Substitutions in a nanobody directed at a BRCT domain-containing protein

Target, a BRCT domain-containing protein from the Parcubacteria group: MHIKPTDISKYFNKLSIEDLQRIEDIGPTVAASIYNWFHDAQNVKLLEKLDRSGVKVEVPRSHLTGDHPRGGRFQGKSFVLTGELESVTRDEAKEKIRALGGDVSSSVSKNTDYVVVGKNPGSKYDKAMELGVKIIDEKEFLRTIKD

Starting nanobody, numbered sequentially along the chain: QVQLQESGGGLVQAGGSLRLSCAASERSVNFLVMGWFRQGPGKEREFAAAIPKYGGKAYYADSVKGRFTISRDNDKNTVYLQMNSLKPDDTAVYYCAADTVFNSKLVGLPSGYRYWGQGTQVTVSS

Here is the predicted structure of the unmutated complex.
Amino acid sequence: MHIKPTDISKYFNKLSIEDLQRIEDIGPTVAASIYNWFHDAQNVKLLEKLDRSGVKVEVPRSHLTGDHPRGGRFQGKSFVLTGELESVTRDEAKEKIRALGGDVSSSVSKNTDYVVVGKNPGSKYDKAMELGVKIIDEKEFLRTIKD
Amino acid sequence: QVQLQESGGGLVQAGGSLRLSCAASERSVNFLVMGWFRQGPGKEREFAAAIPKYGGKAYYADSVKGRFTISRDNDKNTVYLQMNSLKPDDTAVYYCAADTVFNSKLVGLPSGYRYWGQGTQVTVSS
Repeated sequence: MHIKPTDISKYFNKLSIEDLQRIEDIGPTVAASIYNWFHDAQNVKLLEKLDRSGVKVEVPRSHLTGDHPRGGRFQGKSFVLTGELESVTRDEAKEKIRALGGDVSSSVSKNTDYVVVGKNPGSKYDKAMELGVKIIDEKEFLRTIKD
Repeated sequence: QVQLQESGGGLVQAGGSLRLSCAASERSVNFLVMGWFRQGPGKEREFAAAIPKYGGKAYYADSVKGRFTISRDNDKNTVYLQMNSLKPDDTAVYYCAADTVFNSKLVGLPSGYRYWGQGTQVTVSS
């Protein structure tokens, strides 16, 4: 999917610092930095110049509307990650889940479909056992996404 | 193909003790749960004990709680069952079971385990 640089500006200009903090791993300092960048006239002008020059931005479908990009094998499935993964980063794991239509949550609930456990798991692992949520390790997780 | 191999079965007098072991053929397989089931003469296979890999509590059938202790050695991919105060009713073939997926709701059910040993006979005489 390709979009214009000015479309990026329009999208982010309507987001508040609080809205930006809803994105996982974005805290107040980073959110303020993003907010200020897109509200800086020089940066907006840069995006306008790129647009006029025919530059297009390729956007992965998982980022476009918050909708899952397709009815993938994880459509309607909720995941929680805990512990340290060895083969992929947490961010890579989240992107793989989202690319297949799944959601990644920061907390375990009765509605969680899978808890992916790495080394030295924390309280989310204990919560999964308490609630009876299916627990899979990184190897089992990676096997299912390659399917 | 991962295989589970039980050992430590045998004949013991009532009141005695026995320690079962079960080792996986491959140490690289990450079993999130390992456990023991047993099948007595003319009976259905029943849950005895299970232990998850990370934290958490061991699980026991009421019939063995307080007498049996399950433990595991994650480096050796091996599970143990210490059986004390044995009774004739404990006579059974004991099966090792394991899975790379763990769901605590299924811990006491054979359907919660994909990998099984061939079993080891435990006989408790009067």

All structures and binding outcomes described here were predicted computationally rather than measured.

(1) The binder carrying Ser104Ile in CDR3 was predicted to bind far less well than the starting sequence. Ser104 had packed against target Met129 and hydrogen-bonded to its backbone. Isoleucine touched target Met129 and Gly132 but had no hydroxyl to supply that bond, which probably mattered more than the added hydrophobic surface.

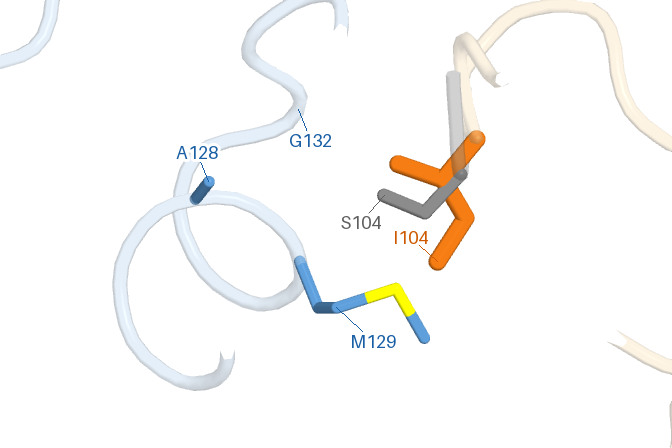
Ser104Ile beside target Ala128, Met129 and Gly132, with the old side chain gray, the new one orange and target residues blue. In every panel, a dashed line is a polar contact in that particular model; the text counts only contacts that most of the models share.

(2) Lys53Tyr with Tyr54Asn, both in CDR2, had a strongly unfavorable predicted effect on binding, and the mutant could not be placed reliably. Lys53 had made no steady contact, whereas Tyr54 had rested against target Val117, Pro121 and Tyr125. Losing that ring was a plausible cause, although the substitutions were not separated.

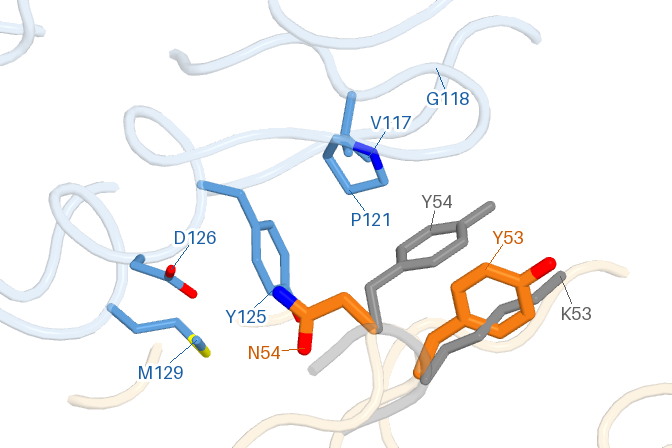
Lys53Tyr and Tyr54Asn overlaid on the parent pose, near target Val117, Pro121 and Tyr125.

(3) The Arg114Asp mutant was set against the parent sequence, and its predicted binding was inferior. Arg114, in CDR3, had formed a salt bridge with target Glu140 while lying near the like charge of target Arg143. Aspartate made no lasting contact, suggesting that losing the salt bridge outweighed any relief from repulsion.

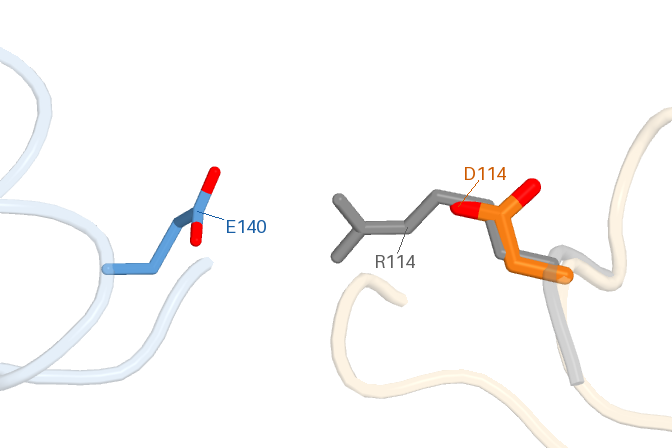
Arg114Asp with target Glu140.

(4) With Phe102Leu in CDR3, the binder outperformed the parent sequence in predicted binding. Like phenylalanine, leucine packed against target Met129 and Ile135 and kept a backbone-to-backbone hydrogen bond with Ile135. Binder Tyr59 now reached target Met129, while binder Asn103 left target Lys134. The smaller side chain may have fitted better between the target's helix and strand. This mutant became the parent sequence.

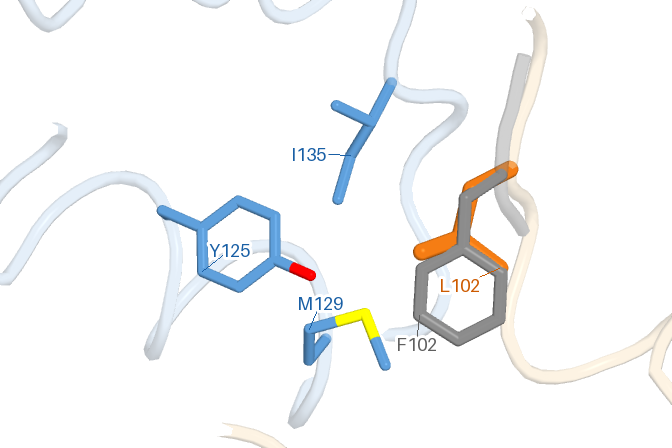
Phe102Leu near target Tyr125, Met129 and Ile135, with the previous binder overlaid on the new pose.

(5) For Tyr113Ala in CDR3, the computed effect on binding was highly unfavorable, and no dependable pose emerged. Tyr113 had not steadily touched the target, so contacts did not explain the loss. Its ring may have supported the shape of the loop.

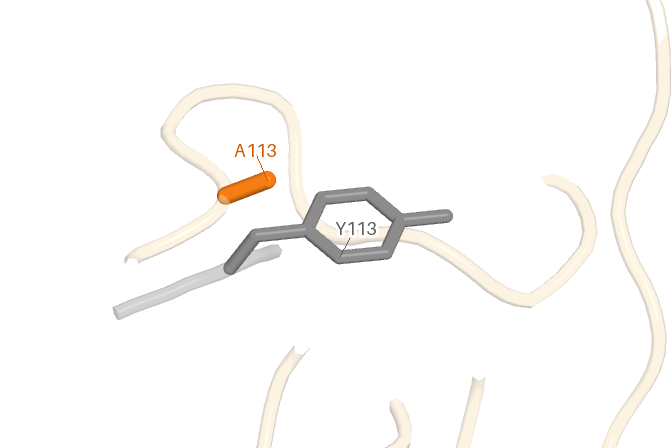
Tyr113Ala, with no target residue close enough to be drawn.

(6) The mutant combining Tyr54His and Ser111Arg was essentially indistinguishable from the parent sequence in predicted binding and was not retained. Histidine lost contact with target Val117 but preserved the packing on target Pro121 and Tyr125 and the backbone hydrogen bond to Tyr125. A smaller aromatic ring thus appeared adequate. Neither residue at position 111, in CDR3, engaged the target steadily.

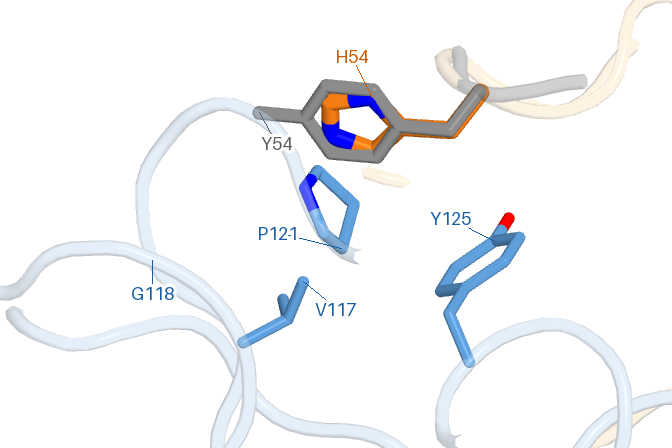
Tyr54His near target Val117, Pro121 and Tyr125.

(7) The binder bearing Gly55Lys in CDR2 and Leu106Arg in CDR3 was predicted to surpass the parent sequence. Where glycine had made no steady contact, lysine formed a salt bridge with target Asp126, lay against Tyr125 and Asp126, and hydrogen-bonded to the backbone of target Gly122. Position 106 lacked stable contacts before and after, making lysine the likelier, though not isolated, source of the gain. Both substitutions were carried forward.

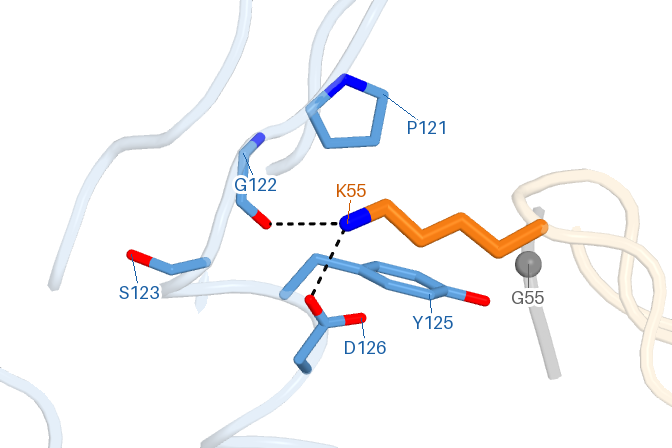
Gly55Lys near target Gly122, Tyr125 and Asp126.

(8) Leu102Tyr was unfavorable for predicted binding. Tyrosine retained the contacts with target Met129 and Ile135, but binder Leu32 lost target Val117, and binder Tyr54 lost both target Pro121 and its backbone hydrogen bond to target Tyr125. Binder Lys55 gained such a bond instead. As with phenylalanine, a ring seemed less suitable than leucine, perhaps because its bulk shifted the neighboring loops.

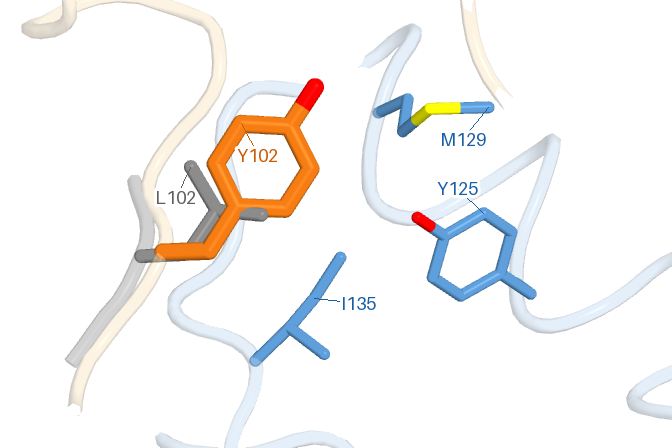
Leu102Tyr near target Tyr125, Met129 and Ile135, with the previous binder overlaid on the new pose.

(9) Compared with the parent sequence, the CDR1 mutant Leu32Thr showed about the same predicted binding and was not kept. Leucine had packed on target Val117, Ile135, Ile136 and Asp137, of which threonine reached only the last two. Binder Lys53 gained a salt bridge with target Asp137, binder Tyr54 packed on that aspartate, and binder Asn30 shifted its packing to target Lys139. These gains may have offset the losses, which included packing on target Asp126 and Glu140.

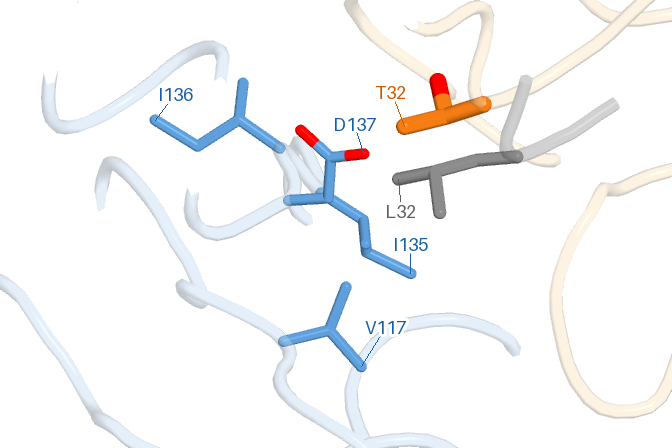
Leu32Thr near target Val117, Ile135, Ile136 and Asp137.

(10) Carrying Ser104His, the binder fell far short of the parent sequence in predicted binding, and its placement was uncertain. Histidine can donate a hydrogen bond, but its ring was probably too large to reproduce serine's close approach to the backbone of target Met129. Together with the isoleucine mutant, this pointed to a need for a small polar side chain.

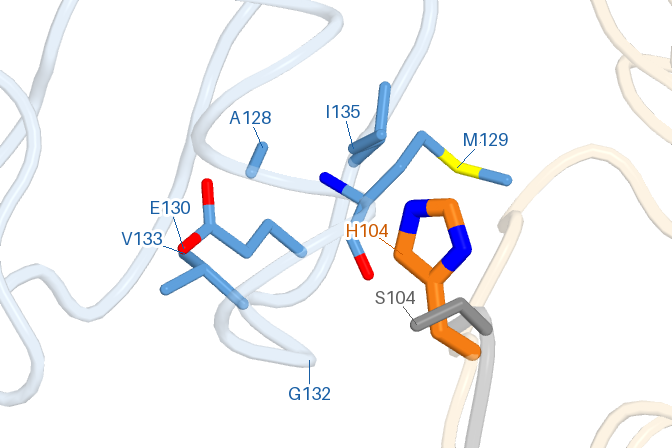
Ser104His overlaid on the parent pose, near target Ala128, Met129 and Gly132.

(11) Val101Thr in CDR3 was roughly neutral for predicted binding and was not adopted. Threonine, similar to valine in shape, still packed on target Lys134 and Ile136 but no longer on Glu140. Binder Thr100 gained a backbone-to-backbone hydrogen bond with target Asp137, possibly compensating for packing lost between binder Leu102 and target Ile135 and between binder Lys55 and target Asp126.

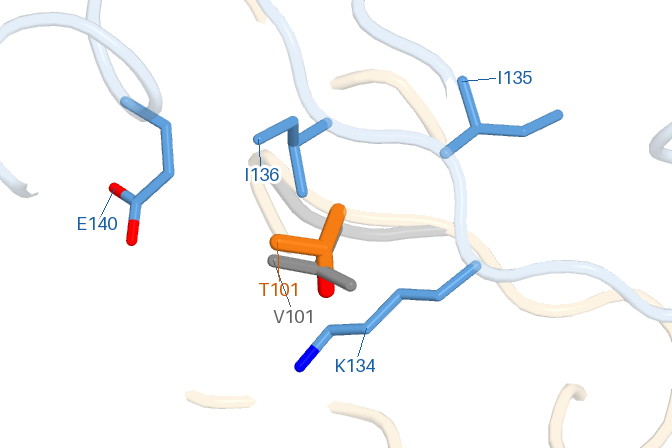
Val101Thr near target Lys134, Ile136 and Glu140.

(12) When the Lys55Ser mutant was compared with the parent sequence, its predicted binding was weaker. Serine hydrogen-bonded to target Asp126 but gave up the salt bridge, the packing and the bond to target Gly122. Binder Tyr54 and Asn103 also lost hydrogen bonds. This single substitution supported a contribution from lysine in mutant 7, probably through its reach and charge.

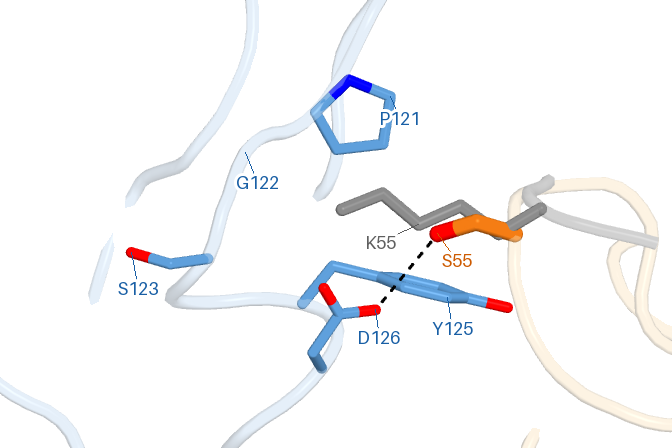
Lys55Ser near target Gly122, Tyr125 and Asp126.

(13) The binder with both Tyr54Gly and Leu102Trp was predicted to underperform the parent sequence by a wide margin, and no credible complex was obtained. Glycine removed the ring that had lain against target Val117, Pro121 and Tyr125, while tryptophan added bulk beside target Met129 and Ile135. Either could have been responsible.

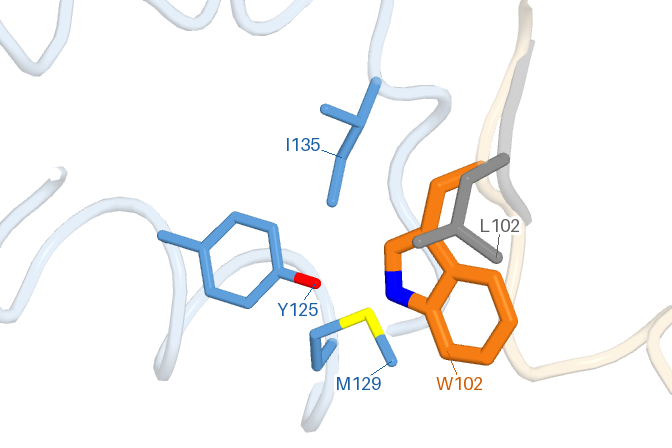
Leu102Trp overlaid on the parent pose, near target Tyr125, Met129 and Ile135.

(14) Leu32Ile had a favorable effect on predicted binding and was carried forward. Isoleucine packed on target Ile135 and Ile136, releasing Val117 and Asp137. As in mutant 9, binder Lys53 and Tyr54 engaged target Asp137. Binder Asn30 left that residue for target Lys139, and binder Val101 lost target Glu140. A β-branched side chain may have encouraged this arrangement, with isoleucine, unlike threonine, preserving the hydrophobic contact with Ile135.

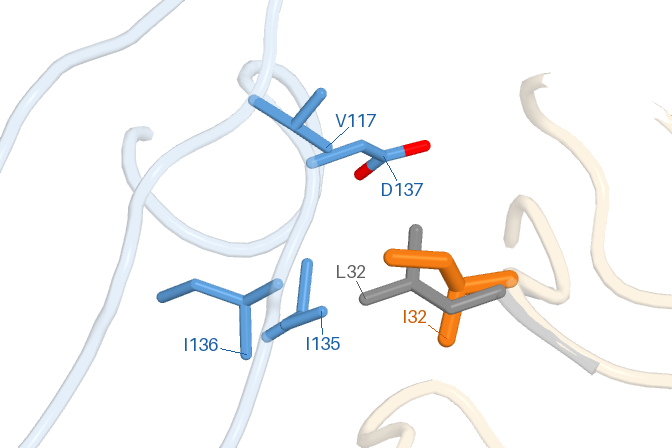
Leu32Ile near target Val117, Ile135, Ile136 and Asp137, with the previous binder overlaid on the new pose.

(15) The mutant pairing Ser28Asn in CDR1 with Lys55Arg was comparable to the parent sequence in predicted binding and was not retained. Position 28 kept its backbone hydrogen bond to target Lys139. Arginine preserved the salt bridge with target Asp126 and the packing on Tyr125, and hydrogen-bonded to the backbone of target Pro121, against which lysine had packed in this parent. Either long cationic side chain appeared suitable.

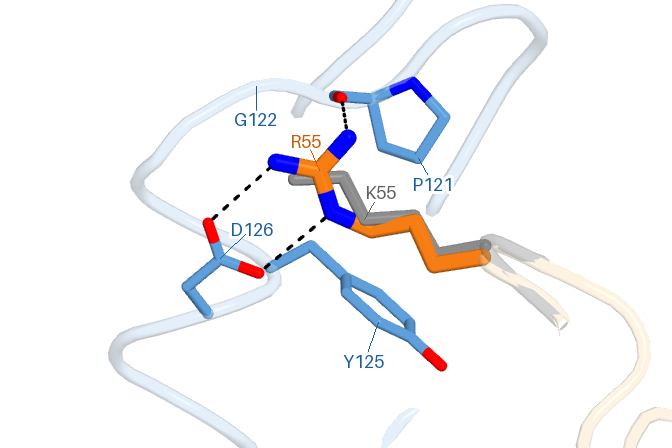
Lys55Arg near target Pro121, Tyr125 and Asp126.

The best design was mutant 14, which combined Leu32Ile, Gly55Lys, Phe102Leu and Leu106Arg. It was predicted to bind far better than the starting nanobody, through a confidently modelled interface.

Final sequence: QVQLQESGGGLVQAGGSLRLSCAASERSVNFIVMGWFRQGPGKEREFAAAIPKYKGKAYYADSVKGRFTISRDNDKNTVYLQMNSLKPDDTAVYYCAADTVLNSKRVGLPSGYRYWGQGTQVTVSS

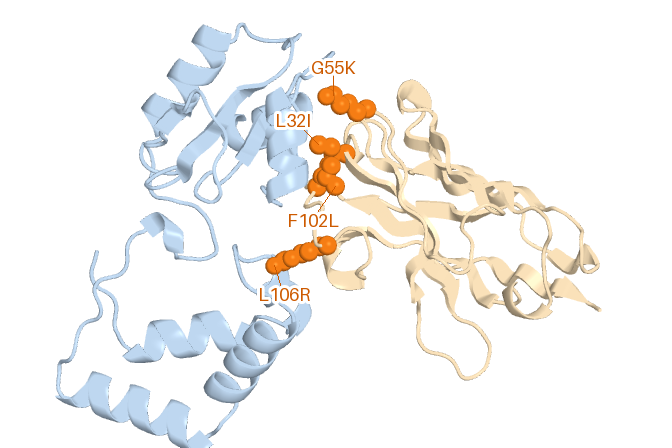
The final complex, with the target pale blue, the binder pale orange and side chains that differ from the start shown as orange spheres.

Overall, the predictions favored a binder spanning the target's Tyr125–Met129 helical face and Ile135–Asp137 strand. Along the strand, they favored isoleucine at binder position 32, valine or threonine at 101, and leucine at 102, whose backbone paired with target Ile135. At the helix, they favored serine at binder position 104 for the Met129 backbone, an aromatic ring at 54 against Pro121 and Tyr125, and lysine or arginine at 55 opposite Asp126. Binder Lys53 supplied a further salt bridge to target Asp137.

The predictions disfavored rings at binder position 102, larger side chains at 104, short ones at 55 and, from paired substitutions only, loss of the ring at 54. They also argued against alanine in place of binder Tyr113, despite its lack of steady target contacts, and against aspartate at 114, although Arg114 lay beside target Arg22 rather than Glu140 in the final model.